User: What is the target, and where does the binder sit on it?

Target sequence: MKKIEIIKEKFREDLFAQKLGVILDELNENTVKMHMKLKSDLNNFYGRPHGGAIYGLADAAFSVLGNNKNNVSVALDCHITYHSSPDPEQILYVDGEIINQTRKIGTYLFTLYTKKKDKKKKVATMMSTLYRTGKPINSNFETQ

Starting binder: HVNLERMTIRELLRLLVRTDARYDAVADADGEDSPEARRLGQRERDIARQKSRQLAATGLPLEARAKYIQKYAREIKAQ

In silico complex, binder last:
Amino acid sequence: MKKIEIIKEKFREDLFAQKLGVILDELNENTVKMHMKLKSDLNNFYGRPHGGAIYGLADAAFSVLGNNKNNVSVALDCHITYHSSPDPEQILYVDGEIINQTRKIGTYLFTLYTKKKDKKKKVATMMSTLYRTGKPINSNFETQ
Amino acid sequence: HVNLERMTIRELLRLLVRTDARYDAVADADGEDSPEARRLGQRERDIARQKSRQLAATGLPLEARAKYIQKYAREIKAQ
Repeated sequence: MKKIEIIKEKFREDLFAQKLGVILDELNENTVKMHMKLKSDLNNFYGRPHGGAIYGLADAAFSVLGNNKNNVSVALDCHITYHSSPDPEQILYVDGEIINQTRKIGTYLFTLYTKKKDKKKKVATMMSTLYRTGKPINSNFETQ
Repeated sequence: HVNLERMTIRELLRLLVRTDARYDAVADADGEDSPEARRLGQRERDIARQKSRQLAATGLPLEARAKYIQKYAREIKAQ
């Protein structure tokens, strides 16, 4: 089974992404695309889409893109910048890409946006750093 | 005893590449759980954290930070 198909199967087990309604649209070796509807039950107490839900979409993309090999990985940091507030019930998209990747360290950029009449409006950007432990995902579970 | 706080982003990226190459050699020879491999892995984490701090200190938009990383990574790889 290709690594991409393994990652897609693993993503179906992401219960938090399921609660958010995250949909995986595209996954390549170096890129990922996802979307989610900003359902009103994800609003903050001002009646606007919660910044935590917006981060949750970016994090889902990061988890899929960052784990492109059978390797236990740990997030070192995520830096998100919020550029604009989207409206409730809009579709939020994320495009993610690998910026640089060594054996141990990966750096990724995610751009989150809404669309109106084919015009993109940037909602947030996130840069993240991943540490790859070098252990296979199932090495600590071989006795299971 | 290298002071990472005094290094530029380019210097940190170069040090990361060198440290990763050293990790590869040690891990292949002695195993990923060897004391030296563990030390080199911790060093890579420290370098990466300092790089992130230096990038944040620029105040640049994240897309601009990404472009600088890509540029330096290309230059380092070409050497």

Expert: The target is the acyl-coenzyme A thioesterase PaaI. The site is a stretch of beta strands, including Leu76, Ile99, Ile105, Leu109 and Met127, beside a loop bearing Thr102, Arg103 and Lys104. A three-helix minibinder of 79 residues lies across both. All structures and binding effects here are computed, not measured.

User: What happens on swapping the binder's arginine 43 to methionine and arginine 45 to threonine?

Expert: Both are on helix 2. Arg43 has no lasting target contact, while Arg45 rests against target Leu76 and Tyr131, hydrogen bonding to the latter. Predicted affinity is about the same, so the starting design remains the current lead. Met43 stays uninvolved and Thr45 keeps only Leu76, suggesting that the Tyr131 contact is dispensable.

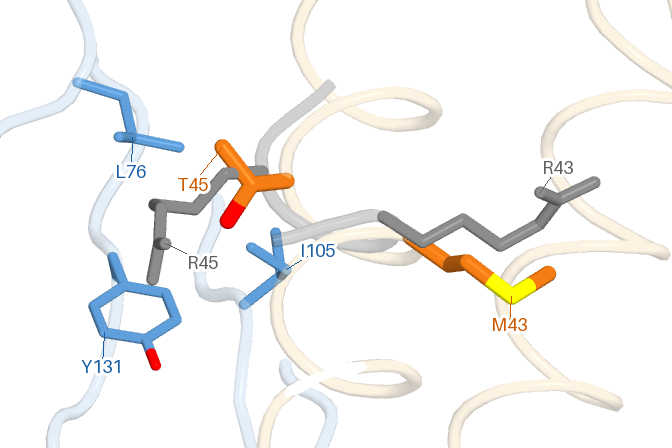
Arginine 45 to threonine and arginine 43 to methionine, with old side chains gray, new ones orange, and target Leu76, Ile105 and Tyr131 blue. Dashes in these pictures mark polar contacts in a single prediction; the text follows the consensus of the predictions, so the two can differ.

User: What about alanine 48 to lysine, lysine 51 to histidine and glutamine 70 to tryptophan?

Expert: On helix 2, Ala48 sits against target Ile105 and Lys51 grazes Thr107; Gln70 on helix 3 meets target Ile99. This candidate ranks far lower and is dropped. It has no reliable modelled placement, so contacts cannot explain the loss, though lysine may be too long for alanine's space.

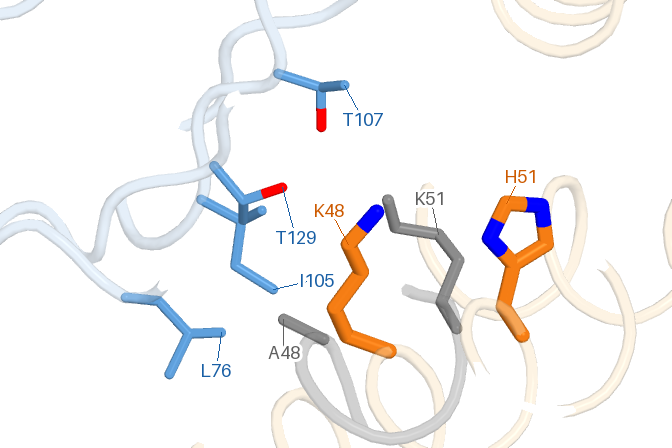
Alanine 48 to lysine and lysine 51 to histidine, near target Ile105, Thr107 and Thr129.

User: And leucine 16 to isoleucine, arginine 49 to leucine and leucine 62 to phenylalanine?

Expert: Leu16 on helix 1 touches target Ile105, Arg49 on helix 2 brushes Leu76, and Leu62 on helix 3 covers His79, Thr125, Met126 and Met127. The candidate is predicted to bind more weakly and is set aside. Leu49 settles against target Leu76, but Ile16 loses Ile105 and Phe62 trades His79 for Leu109. Hydrogen bonds to target Lys104 and Tyr131 also disappear, so the new shapes may shift the fit.

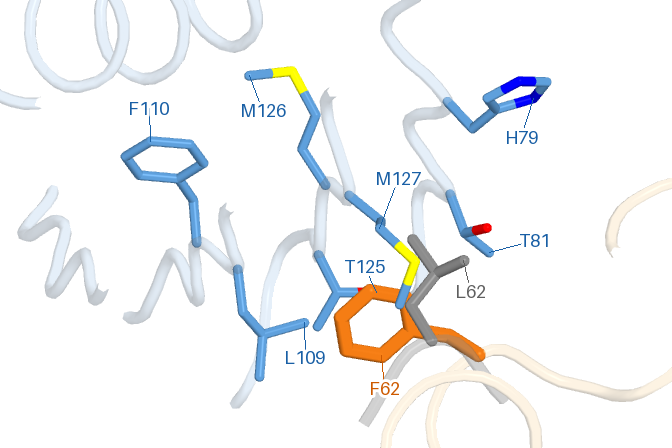
Leucine 62 to phenylalanine, among target His79, Leu109, Thr125 and Met127.

User: How do aspartate 24 to valine and arginine 45 to aspartate fare?

Expert: Asp24 on helix 1 forms a salt bridge with target Arg103, and Arg45 lies on Leu76 and Tyr131. Predicted affinity is much lower, so neither swap stays. Val24 touches Arg103 without pairing its charge, and Asp45 only skims target Leu76 and Ile105. The lost bridge or a carboxylate beside hydrophobic residues could be responsible.

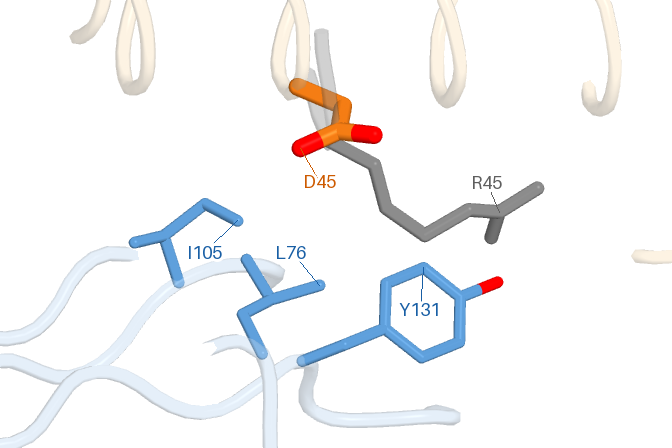
Arginine 45 to aspartate, near target Leu76, Ile105 and Tyr131.

User: What does glutamate 32 to glutamine do?

Expert: Glu32, in a binder loop, pairs with target Arg103 and touches Gly134. The candidate ranks about level, and the current lead stands. Gln32 only brushes target Thr133, Gly134 and Lys135. The bridge is probably redundant, since binder Asp24 and Asp28 also pair with Arg103.

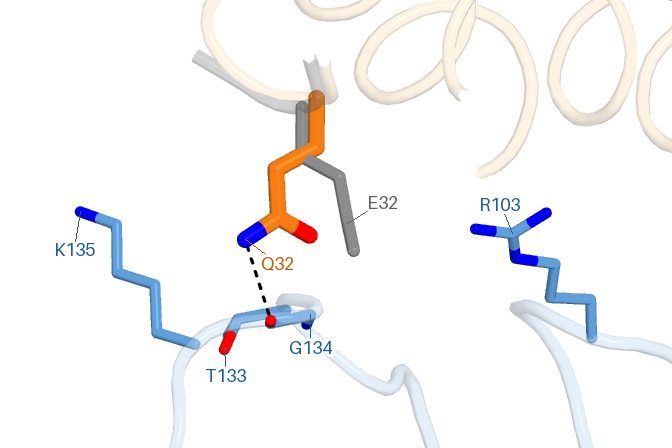
Glutamate 32 to glutamine, near target Arg103, Thr133, Gly134 and Lys135.

User: And lysine 67 to tyrosine?

Expert: Lys67 on helix 3 makes no persistent contact with the target. The swap is predicted to strengthen binding, and this candidate becomes the current lead. Tyr67 has no regular partner either, and binder Arg45 loses its hydrogen bond to target Tyr131, so the contacts leave the gain unexplained.

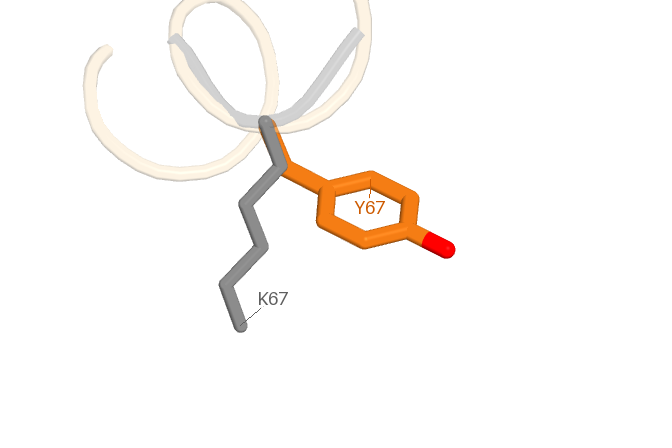
Lysine 67 to tyrosine, with no target residue close enough to draw.

User: What about alanine 66 to glutamate?

Expert: Ala66 on helix 3 lies against target Ile99. The candidate is expected to be a far weaker binder, so alanine stays. No dependable bound arrangement emerges. A longer, charged side chain probably fits poorly against this hydrophobic patch, where it would have to shed its surrounding water.

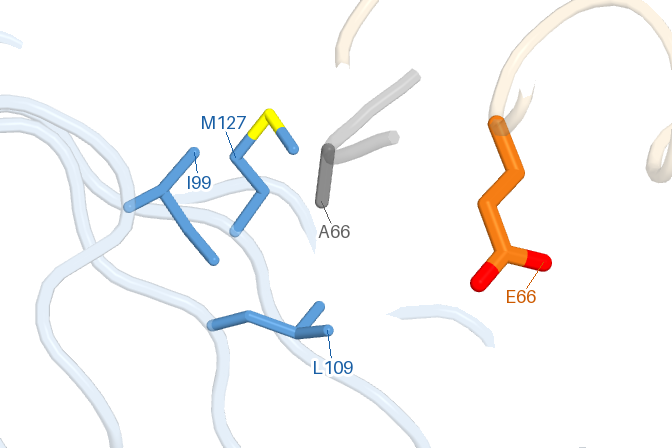
Alanine 66 to glutamate, laid onto the earlier design's pose, with target Ile99, Leu109 and Met127.

User: How about aspartate 24 to glutamate, glutamate 44 to asparagine and leucine 62 to glutamate?

Expert: Asp24 pairs with target Arg103, and Leu62 covers the patch around Met127. Glu44 on helix 2 hydrogen bonds to target Thr102 and touches Lys104 and Ile105. The candidate ranks much lower and is discarded. Its position on the target is uncertain; burying a charge at 62 is a plausible cause, but the swaps cannot be separated.

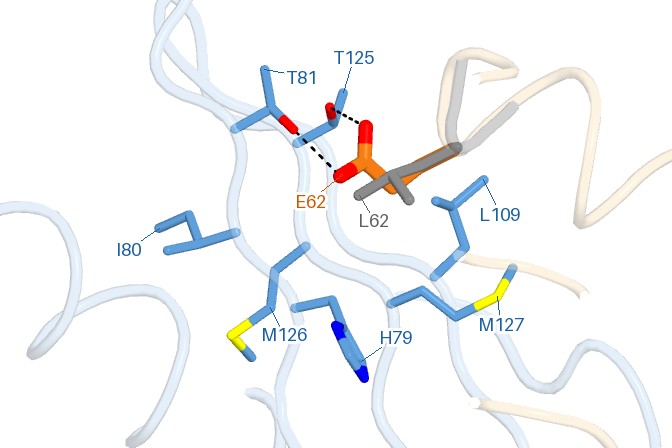
Leucine 62 to glutamate, among target His79, Thr125, Met126 and Met127.

User: What does leucine 16 to phenylalanine do?

Expert: Leu16 leans on target Ile105. Predicted affinity is higher, and Phe16 joins Tyr67 in the current lead. The ring reaches both Thr102 and Ile105 on the target, while binder Leu62 gains target Ile80. The broader packing seems to outweigh binder Asp20's lost hydrogen bonds to the target loop's backbone.

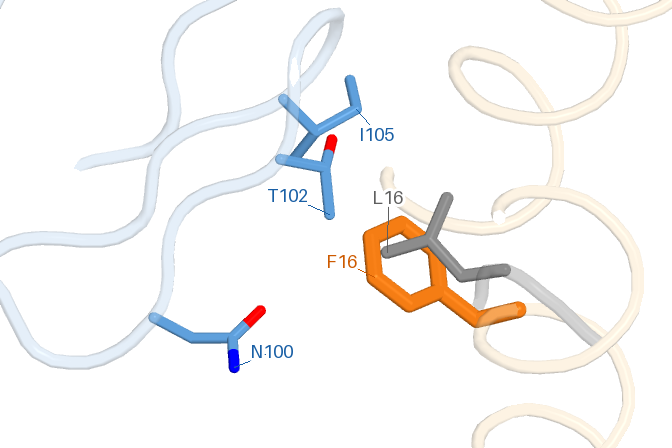
Leucine 16 to phenylalanine, beside target Asn100, Thr102 and Ile105.

User: And glutamate 44 to phenylalanine?

Expert: Glu44 hydrogen bonds to target Thr102 and lies along Lys104 and Ile105. Predicted binding is essentially unchanged, so glutamate stays. Phe44 touches the same residues, and the backbone of binder Gly41 gains a hydrogen bond to target Tyr131. These contacts may simply offset the lost bond.

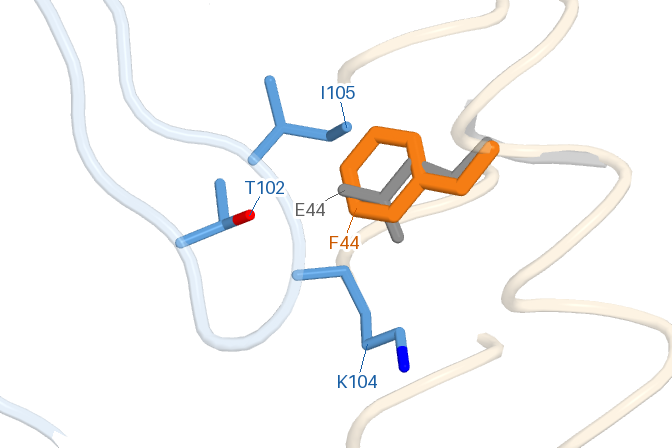
Glutamate 44 to phenylalanine, beside target Thr102, Lys104 and Ile105.

User: What comes of tyrosine 23 to arginine with alanine 66 to valine?

Expert: Tyr23 on helix 1 rests on target Arg103 and Lys104, and Ala66 nestles against Ile99 and Leu109. The pair is predicted to weaken binding greatly and is not kept. Without a trustworthy model of the complex, two guesses remain: Arg23 may repel the positive loop, or branched Val66 may crowd the strands.

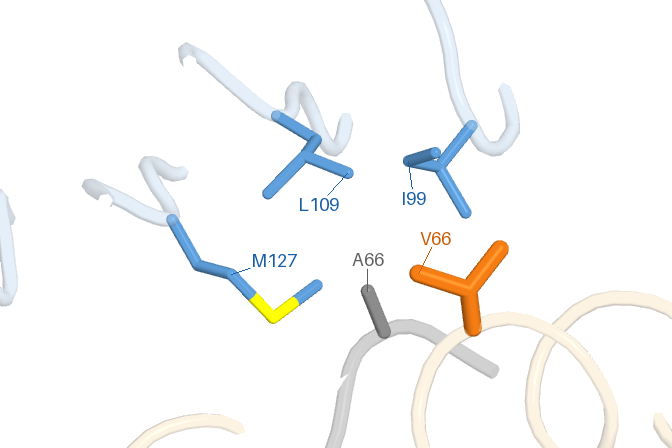
Alanine 66 to valine, facing target Ile99, Leu109 and Met127.

User: What about aspartate 28 to glutamine, leucine 62 to valine and arginine 65 to tyrosine?

Expert: Asp28 on helix 1 pairs with target Arg103. On helix 3, Leu62 spans target His79, Ile80 and Thr125 through Met127, and Arg65 touches Met127. The candidate is predicted to bind far more weakly, leaving the current lead in place. Gln28 gives up the salt bridge, and Val62 reaches only Thr125 and Met127. Such losses may outweigh the new polar links, from Tyr65 to target Thr129 and from binder Lys51 to target Asp77 and Thr129.

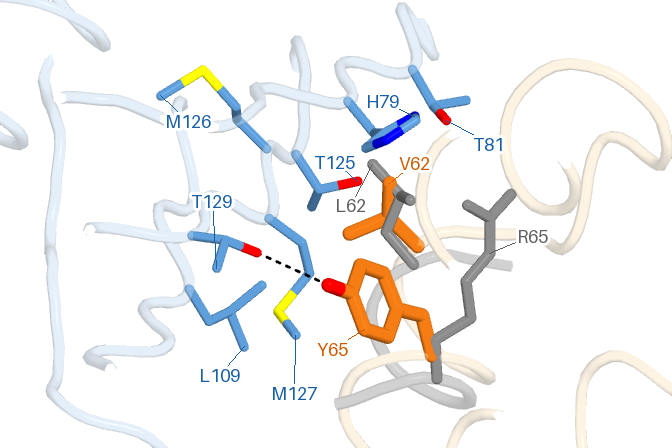
Leucine 62 to valine and arginine 65 to tyrosine, near target His79, Thr125, Met127 and Thr129.

User: And serine 52 to asparagine with lysine 77 to arginine?

Expert: Ser52 on helix 2 hydrogen bonds to target Asp77 and Thr129, while binder Lys77 on helix 3 has no settled partner. This candidate is expected to be a stronger binder and becomes the current lead. Asn52 keeps serine's bonds, and Arg77 hydrogen bonds to target Asn100. Binder Tyr67 now engages target Glu97 and Ile99, and Ala66 reaches target Met127. Helix 3 may be better seated, though neither swap can be credited alone.

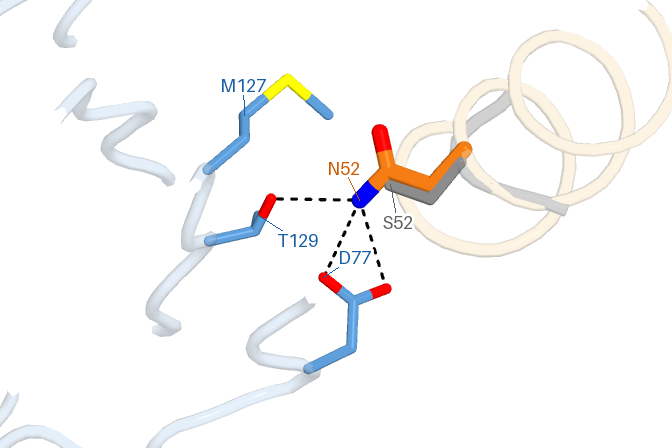
Serine 52 to asparagine, beside target Asp77, Met127 and Thr129.

User: What does aspartate 24 to asparagine do?

Expert: Asp24 lies against target Arg103 in a salt bridge. Predicted affinity hardly moves, and aspartate is retained. Asn24 still touches Arg103 and hydrogen bonds to it, so a neutral polar partner appears sufficient here.

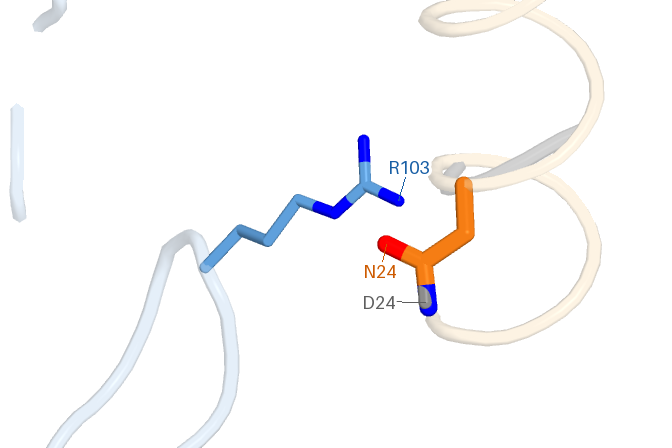
Aspartate 24 to asparagine, beside target Arg103.

User: How do alanine 27 to asparagine and alanine 48 to phenylalanine fare?

Expert: Ala27 on helix 1 just reaches target Arg103, and Ala48 sits on Ile105. The candidate ranks far lower and is dropped. Asn27 remains peripheral. Phe48 contacts target Ile105 and Thr129, but binder Asn52 loses its hydrogen bonds and Arg49 leaves target Leu76. The ring probably wedges helix 2 away from the strands.

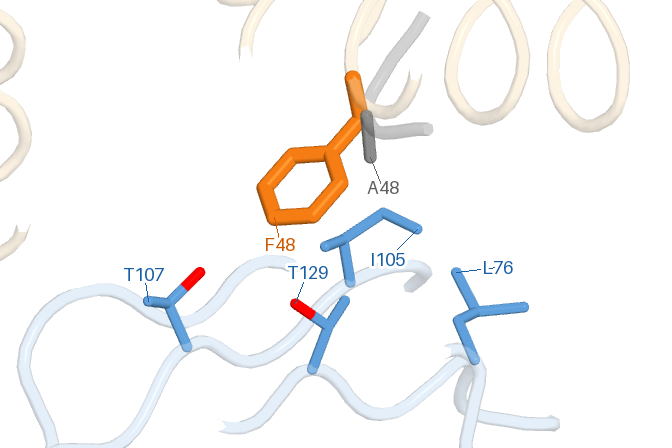
Alanine 48 to phenylalanine, among target Leu76, Ile105, Thr107 and Thr129.

User: What about arginine 45 to phenylalanine and tyrosine 67 to valine?

Expert: Arg45 rests on target Leu76 and Tyr131. Tyr67 hydrogen bonds to target Glu97 and lies over Ile99 and Leu109. Predicted affinity is lower, so both originals stay. Phe45 keeps arginine's partners, whereas Val67 loses touch with the target and binder Ala66 leaves target Met127. That makes removing the tyrosine the likelier cause.

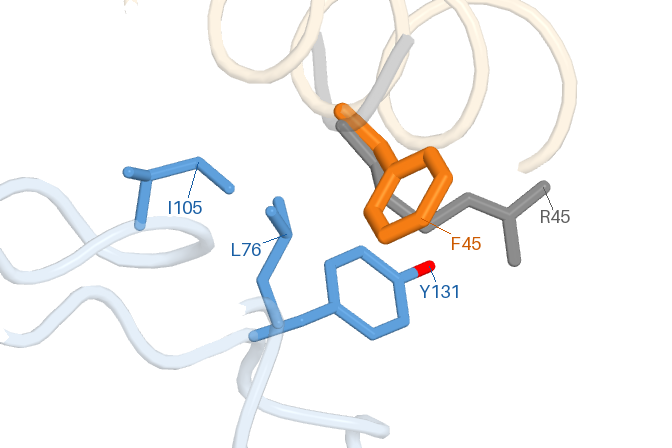
Arginine 45 to phenylalanine, near target Leu76, Ile105 and Tyr131.

User: And tyrosine 23 to phenylalanine, leucine 62 to isoleucine and alanine 73 to isoleucine?

Expert: Tyr23 lies on target Arg103 and Lys104, Leu62 covers the His79 and Met127 patch, and Ala73 on helix 3 grazes Asn100. The candidate is predicted to bind more tightly and becomes the current lead. Phe23 keeps its loop contacts, Ile62 retains all of leucine's partners except Ile80, and Ile73 presses against Asn100. Binder Ile69 gains target Met127, while Glu63 loses a hydrogen bond to target Thr125. Fuller packing along helix 3 may explain the gain, but no swap is isolated.

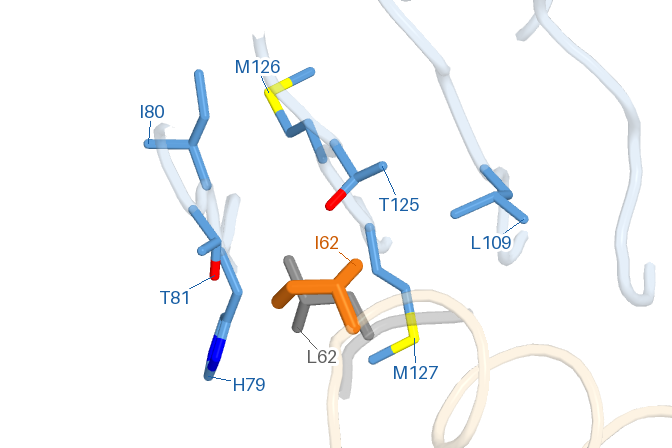
Leucine 62 to isoleucine, among target His79, Thr125, Met126 and Met127.

User: Which design is best overall, and what does this target want from a binder?

Expert: That candidate is best, with predicted affinity far higher than the starting design's. It carries Phe16, Phe23, Asn52, Ile62, Tyr67, Ile73 and Arg77.

Final binder: HVNLERMTIRELLRLFVRTDARFDAVADADGEDSPEARRLGQRERDIARQKNRQLAATGLPIEARAYYIQKYIREIRAQ

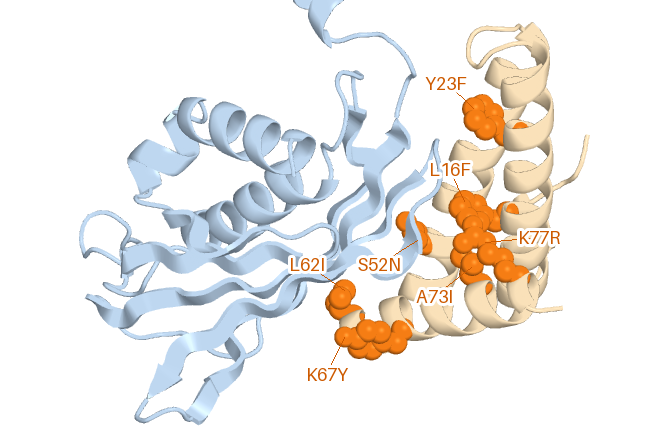
The final complex, with the target pale blue, the binder pale orange, and side chains that differ from the start as orange spheres.

Along the target's strands, the predictions favor a close, largely hydrophobic fit from helix 3: leucine or isoleucine at 62, Ile69 over target Ile99 and Met127, and tyrosine at 67 near target Glu97. They favor small alanines at binder positions 48 and 66, and a side chain at 52 that hydrogen bonds to target Asp77 and Thr129. At the target's positive loop, they favor aromatic rings at binder positions 16 and 23, with acidic or polar partners for target Arg103. Binder positions 32, 44 and 45 tolerate some change.

The predictions disfavor bulk or charge at 48 and 66. Candidates with a charged, smaller or aromatic residue at 62, aspartate at 45, or arginine at 23 also rank lower. Most of these lessons are inferred from combined swaps; the clearest are the predicted gains from Phe16 and Tyr67 and the large predicted loss from Glu66, each made alone.